# Mutations in a minibinder designed against CheD

The target is a probable chemoreceptor glutamine deamidase, CheD, from Thermodesulfobacteriota. Its site spans a helical surface and the edge of a neighbouring β-sheet. The 68-residue binder meets it with two helices and a short C-terminal strand.

Target sequence: MRELVNLYPDLDSVYLLVAQGGVFERPTMVQTVLGSCVSVAFFSRDCGFGGIFHALLPRSADYEKVLLPGNRFRYVDAAVDALAGALSRRGVDLSEVECKVFGGAGALFQGEAGVGQKNVLAAYEALARHRLRVTASHVGGDRGRKLVFFSHTGEVFVKYLGPQAASGPSCRLEDKGRRRRAAGK

Starting binder: MDENEKVLKKLIKYARKKIKKAKNGGSSSSSLKADKRLLAYIIRTIRRNVKKPYRERKRNDDGFIRFR

Predicted complex (target, then binder):
């Protein structure tokens, strides 16, 4: 009946952009849109809060010799490390944390894994290294996703975006960057 | 469901290629065994999450799928 994002007008609300993430100790509704990017939601049922990130690329070592702290959420592996560390510093027992993996839609490819699939794999690899449980996933496909995360319950809501929404910024980022790089220089 | 299986197959192929590359790069026997266990864990986890569709997901009229 009512739109999900309007059900709780008094709840803190954050729109998470690409290469952003954090822990939300206060009850917060976090929204984001995913194309080939990946979000991982973390929730501690024992502590009653969690975190989430929205990462663009699979592994920092493939792109940066020395990872700058400001770029940690750009990369899936670094973002997992950062949130696991942030939760541990807040006294959260990682063995009780529930993780959920979303996104990683494919671009046009010729039989090889696209960046979306590489992002999903990187998420699973990093989470396994931290012994973090993955309790749900909604990954792959060829459509963008709208994601809503509630930090105080750990619940995630996902819907596919239509073809018009799939042509939005997340689906066109590589094309615009490629054209700008090629045309500009 | 079929799309998730395609993603799973691609991820498995990619992960096996990475393990093979690490073996050729001189990785130790114990490190290679750890990588194989990680791959098996990833495969089982993805398959489990793909195979739990509508009973753990409730679709609203607004098109949202709920993950508790």
């Amino acid at each position: 009946m009512r739109e999900l994002v309007n059900l709780y007008p008094d709840l803190d609300s954050v729109y998470l952009l690409v290469a952003q993430g954090g822990v939300f100790e206060r009850p917060t509704m976090v929204q984001t849109v995913l194309g080939s990017c990946v979000s991982v939601a973390f929730f501690s049922r024992d502590c009653g809060f969690g975190g989430i990130f929205h990462a663009l690329l699979p592994r920092s070592a493939d792109y940066e010799k020395v990872l700058l702290p400001g770029n940690r959420f750009r990369y899936v592996d670094a973002a997992v490390d950062a949130l696991a560390g942030a939760l541990s510093r807040r006294g959260v027992d990682l063995s009780e944390v529930e993780c959920k993996v979303f996104g990683g839609a494919g671009a046009l490819f010729q039989g090889e894994a696209g960046v979306g699939q590489k992002n999903v794999l990187a998420a699973y690899e990093a989470l396994a290294r931290h012994r973090l449980r993955v309790t749900a996933s909604h990954v792959g496909g060829d459509r963008g996703r709208k994601l809503v995360f509630f930090s105080h319950t750990g619940e995630v809501f996902v819907k596919y975006l239509g073809p018009q929404a799939a042509s939005g910024p997340s689906c066109r980022l590589e094309d615009k960057g490629r054209r700008r790089r090629a045309a500009g220089k | 469901m079929d799309e998730n299986e395609k993603v799973l197959k691609k991820l498995i192929k990619y992960a096996r290629k990475k393990i093979k590359k690490a073996k050729n790069g001189g990785s130790s026997s114990s490190s290679l065994k750890a990588d194989k266990r990680l791959l098996a864990y990833i495969i089982r986890t993805i398959r489990r999450n793909v195979k739990k569709p509508y009973r753990e997901r409730k679709r609203n009229d607004d098109g949202f799928i709920r993950f508790r």

All structures and binding outcomes here are predicted, not measured. Mutations are always in the binder. Each mutant is compared with the parent sequence, the best design up to that point.

1. E3→R/I46→L/D62→N/F64→Y. Binder E3 lies near target D142, I46 rests on target Y124, D62 bonds to target K159, and F64 nestles among target L4, V148 and F157. With these mutations, predicted binding should persist unchanged. L46 and Y64 keep most of the old packing and Y64 hydrogen-bonds to target E3, suggesting that both sites accept similar side chains.

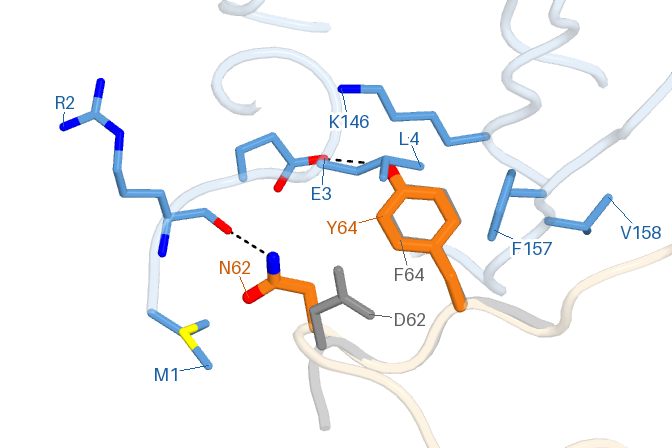
F64→Y and D62→N beside target R2, E3, L4 and F157, with old side chains gray, new ones orange and target residues blue. Throughout, dashed lines are the polar contacts of just the one model drawn; some don't hold up in repeat predictions, and the text doesn't count them.

2. A15→R/L38→Q/N49→Q/F67→Y. A15 and L38 graze the target helix, N49 hydrogen-bonds to target S137, and F67 sits in a pocket lined by target K100, F102, H138, V156 and V158. By the model's reckoning, this mutant binds about as well as the parent sequence. Y67 occupies the same pocket. Q38 and Q49 add hydrogen bonds, perhaps offset by the loss of binder K18's salt bridge to target E125.

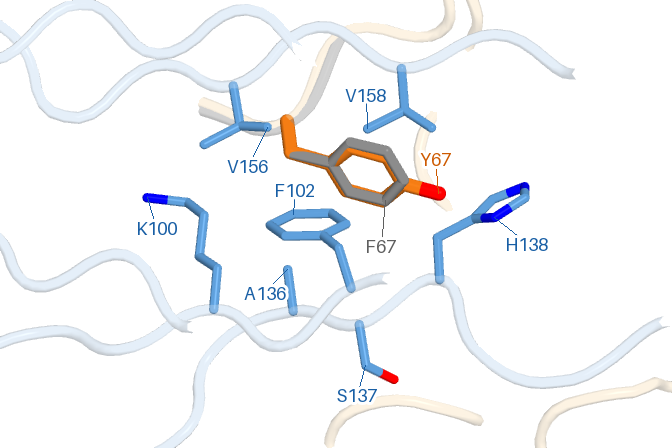
F67→Y among target K100, F102, H138, V156 and V158.

3. E3→D/L11→I/D62→P/F67→I. L11 lies against target Q117, V120 and L121, while E3, D62 and F67 sit as above. The substitutions reduce predicted affinity. No reliable complex emerges, so the cause is uncertain, although isoleucine may fill the pocket less well than a flat ring.

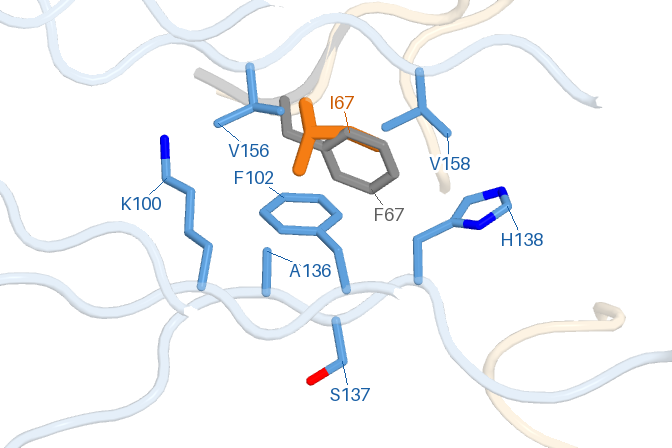
F67→I with target F102, H138, V156 and V158.

4. L38→I/F67→W. L38 skims target E125 and A128, and F67 fills its pocket. When both are replaced, modelled binding should hold steady. I38 settles against target E125, and W67 keeps the backbone pairing with target V156 while reaching A136. The pocket apparently has room for a larger ring.

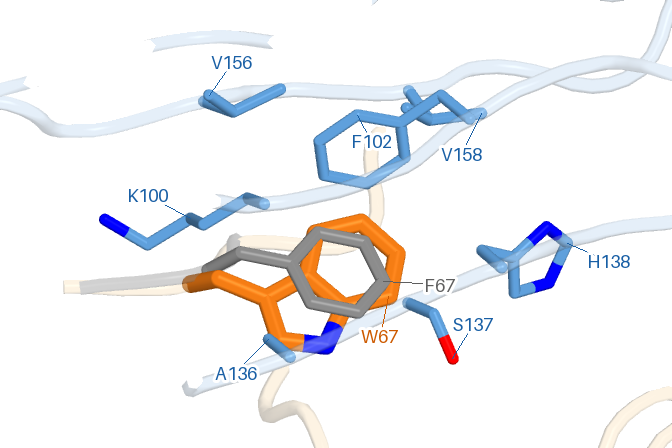
F67→W among target K100, F102, A136 and H138.

5. K10→A/F67→Y. K10 has no consistent partner, whereas F67 is enclosed by the target sheet. The model rates this mutant level with the parent sequence. A10 touches target L108, and Y67 retains all the pocket contacts, again suggesting that the ring matters more than an added hydroxyl.

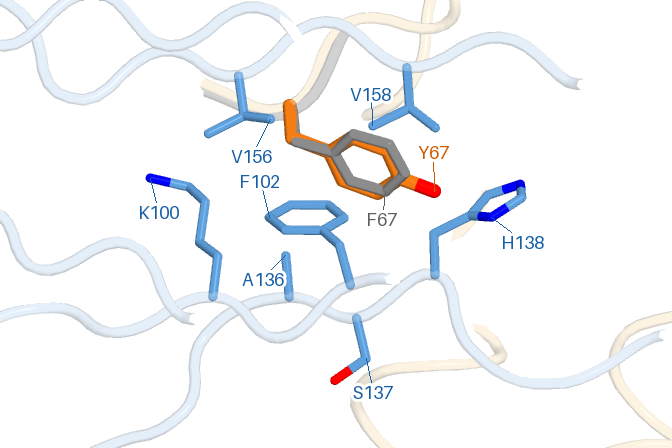
F67→Y beside target F102, A136, H138 and V156.

6. I65→E/F67→R. These residues pair through their backbones with target V158 and V156, extending the sheet. The substitutions lower computed affinity, and the binder finds no dependable placement. Charge in the largely nonpolar pocket is a plausible cause, but the two mutations cannot be separated.

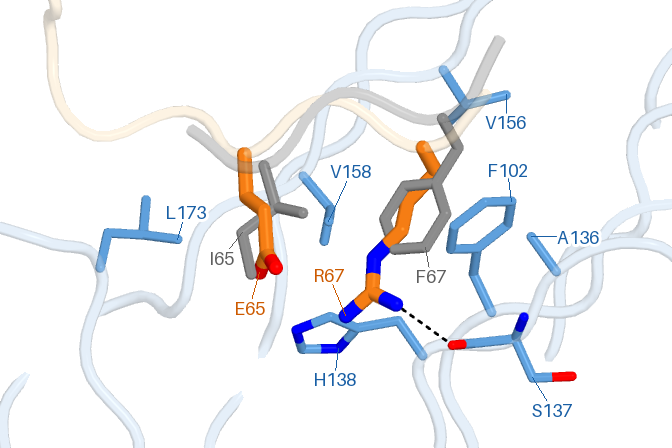
F67→R and I65→E near target F102, H138, V156 and V158.

7. Y14→R/R57→F/G63→A/I65→P. Y14 leans on target L121, R57 and G63 brush the sheet, and I65 pairs with target V158. With these mutations, binding is expected to weaken, and the model cannot place the binder with confidence. Proline lacks an amide hydrogen and may disrupt strand pairing, though the other mutations could contribute.

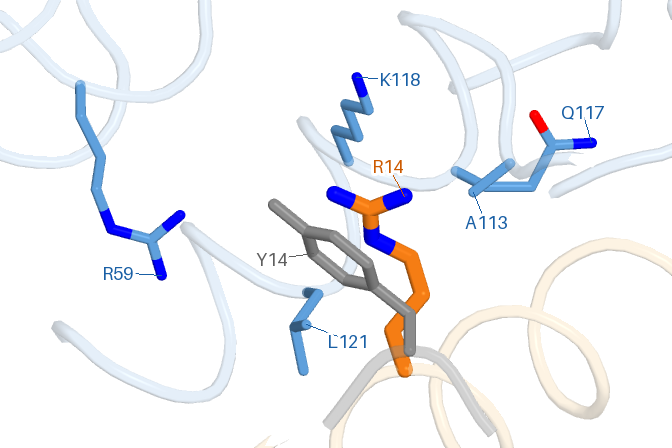
Y14→R, overlaid on the parent's pose, near target A113, Q117 and L121.

8. V7→N/A15→L. V7 rests on target G140, and A15 only just reaches target L121. By the model's reckoning, this mutant is a far stronger binder, and it becomes the parent sequence. N7 stays on G140 and hydrogen-bonds to the backbone of target V139, while L15 remains in light contact. Binder E3 gains a salt bridge to target R143 and packs against Y160, although binder K18 loses its bridge to target E125. An amide plausibly suits the exposed backbone, and leucine favors helix formation, but neither mutation is tested alone.

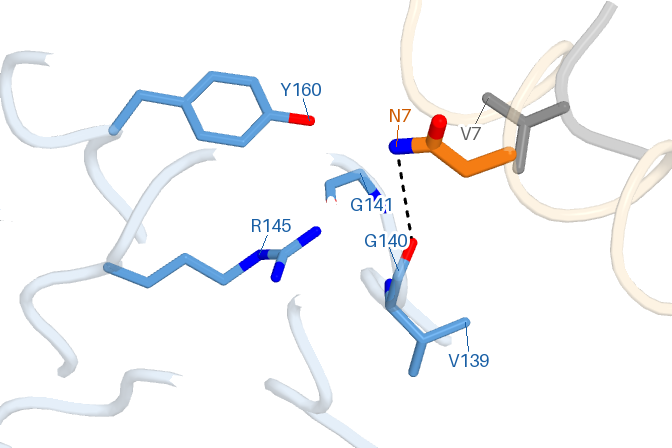
V7→N, with the old binder overlaid on the new pose, beside target V139, G140 and Y160.

9. I65→W/F67→R. I65 pairs with target V158, and F67 anchors the pocket. The substitutions reduce predicted affinity. W65 keeps its pairing and spreads over target V158, K159 and Y160, but R67 touches only target A136 and loses its backbone bond to V156. The vacated pocket is the likelier cause.

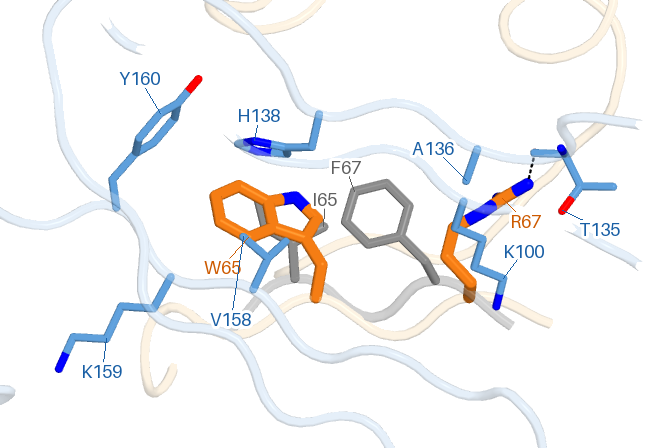
F67→R and I65→W with target A136, H138, V158, K159 and Y160.

10. I42→W/T45→W/G63→D/R66→I. I42 and T45 contact target Y124 and V134, G63 skirts target V158, and R66 forms a salt bridge with target E155. With these mutations, modelled binding should weaken sharply. The tryptophans gain no partners, and I66 gives up the bridge, which binder R68 takes over. Binder L11, Y41 and N49 all lose contacts, so the added bulk may unseat the helices.

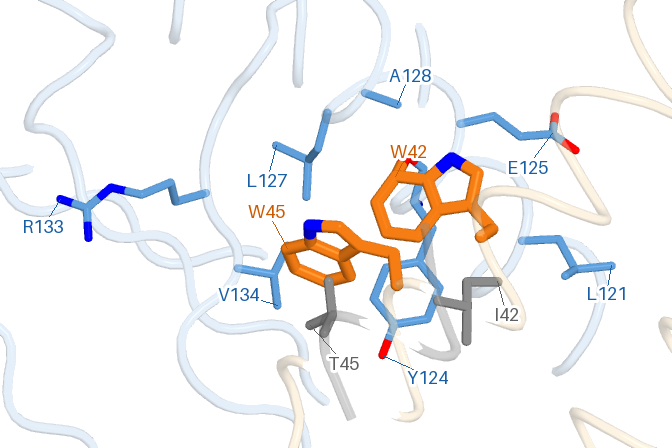
I42→W and T45→W beside target Y124, E125, A128 and V134.

11. E3→R/Y54→H. Binder E3 bridges to target R143 and lies near D142 and Y160, while Y54 has no stable contact. The model finds this mutant as good a binder as the parent sequence. R3 still packs against target Y160 but now faces a like charge in R143. The salt bridge therefore seems dispensable.

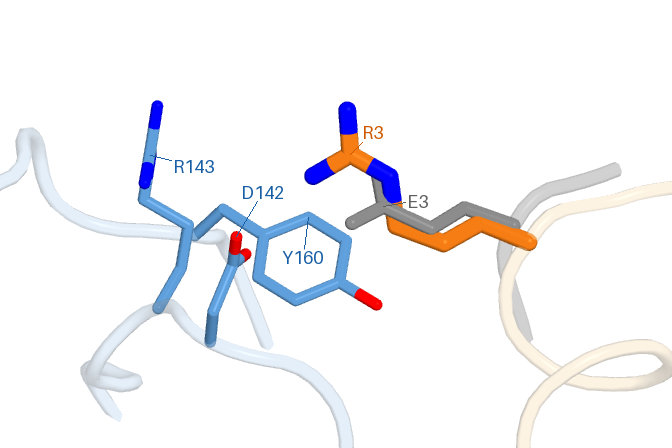
E3→R near target D142, R143 and Y160.

12. L15→K/R48→H/D61→N/R68→K. L15, R48 and D61 lightly touch target L121, V134 and R2, respectively, and R68 makes a backbone hydrogen bond with target K100. The substitutions lower predicted affinity. K68 keeps that bond, and K15 drifts from the target. Losing the leucine may matter, but such small contact changes do not explain the result.

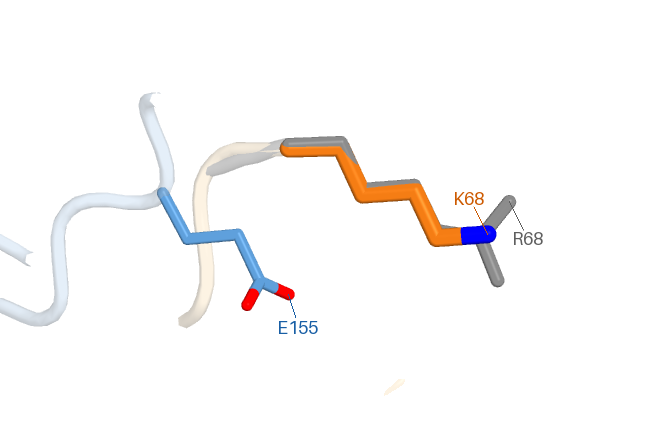
R68→K beside target E155.

13. N7→S/L11→V/R48→Y/F64→M. N7 bonds to target V139, L11 packs against target V120, L121 and Y124, R48 is peripheral, and F64 covers the patch around target F157. With these mutations, binding is expected to weaken greatly. S7 preserves the hydrogen bond, but V11 scarcely reaches the target helix, M64 retains only F157, and binder E3 loses its contacts. Shortening L11 may shift the first helix, although no single mutation can be blamed.

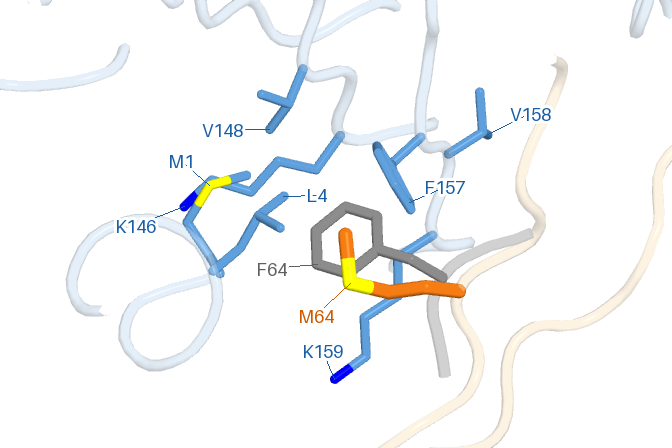
F64→M with target L4, K146, V148, F157 and K159.

14. K58→N/F64→V. K58 grazes target F157, and F64 packs broadly around it. The model ranks this mutant alongside the parent sequence. N58 makes no steady contact, and V64 touches only target M1, F157 and K159. The broad packing appears unnecessary, which argues against methionine alone explaining mutant 13.

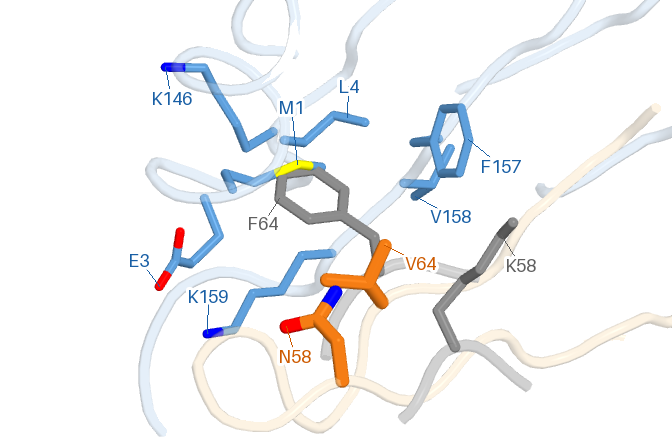
F64→V and K58→N near target M1, L4, F157 and K159.

15. R59→E/F64→Q. Binder R59 has no regular partner, and F64 lies on the same patch. The substitutions are about neutral for predicted affinity. E59 stays free, and Q64 contacts target M1 and F157. Unlike position 67, this position evidently tolerates losing its ring.

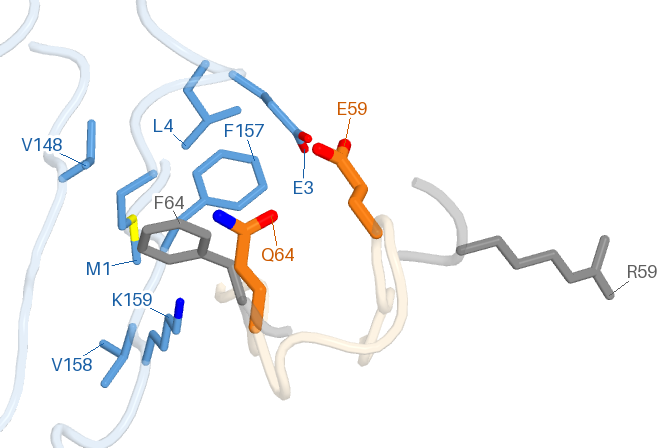
F64→Q and R59→E near target M1, L4 and F157.

16. E3→Y/Y14→F. Binder E3 contacts target R143 and Y160, and Y14 touches target A113 and L121. When both are replaced, computed binding should fall steeply. Y3 keeps Y160 but loses the salt bridge, and F14 trades A113 for Q117. Since mutant 11 loses that bridge harmlessly, the ring at position 3 or the missing hydroxyl at 14 may be responsible, but the contacts give no clear answer.

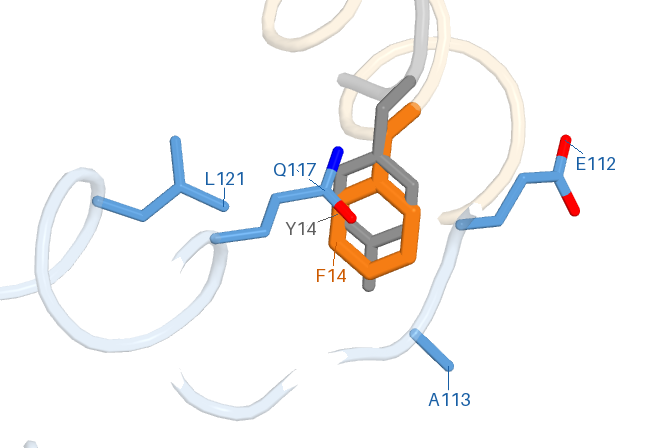
Y14→F beside target A113, Q117 and L121.

17. K23→L/D35→E/D62→E/R68→F. K23 and D35 have no lasting target contacts, while D62 and R68 make backbone hydrogen bonds with target K159 and K100. By the model's reckoning, this mutant is a stronger binder, and it becomes the parent sequence. E62 keeps the K159 bond and adds bonds to the backbone of target M1 and R2. L23 and E35 remain off the interface, and F68 makes only glancing contact. Binder I42, I46 and N49 gain packing, while N7 loses its bond to target V139. Glutamate's longer reach may help, though the mutations share the credit.

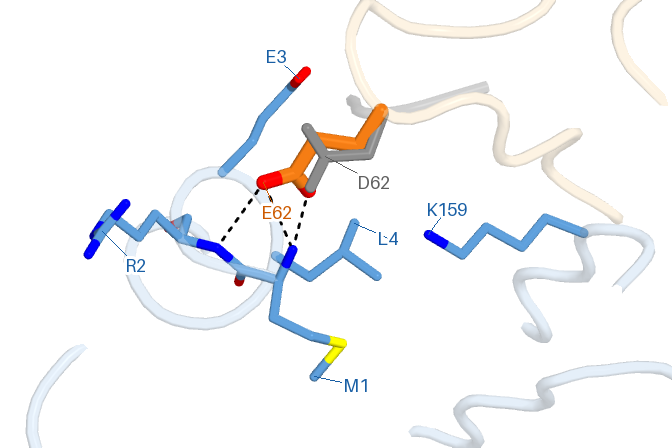
D62→E with target M1, R2, E3 and K159.

Mutant 17 is the best design overall, carrying V7→N/A15→L/K23→L/D35→E/D62→E/R68→F. Its interface is modelled with confidence, and it is predicted to bind far better than the starting binder.

Final binder: MDENEKNLKKLIKYLRKKIKKALNGGSSSSSLKAEKRLLAYIIRTIRRNVKKPYRERKRNDEGFIRFF

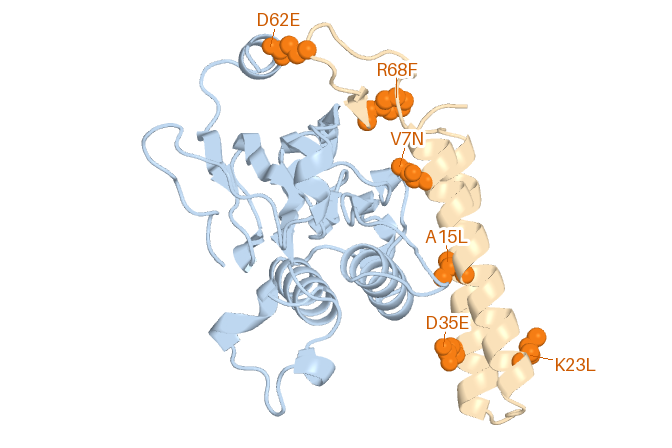
The final complex, with the target pale blue, the binder pale orange and mutated side chains as orange spheres.

Against this target, the predictions favor a binder strand whose residues 65 and 67 pair with target V158 and V156, with an aromatic ring (F, Y or W) at 67 filling the pocket by target F102 and H138. On the helices, they favor nonpolar side chains of moderate size at 11, 42 and 46 against target Y124, and an amide at 49 for target S137. N7 with L15 accompanies the largest predicted gain, and E62 at the target's N-terminus accompanies a further one. Position 64 is permissive, and position 3 accepts either charge. The mutations to avoid, all seen only in combination, are arginine or isoleucine at 67, proline at 62 or 65, β-branched residues at 11, tryptophans at 42 and 45, and tyrosine at 3 together with phenylalanine at 14.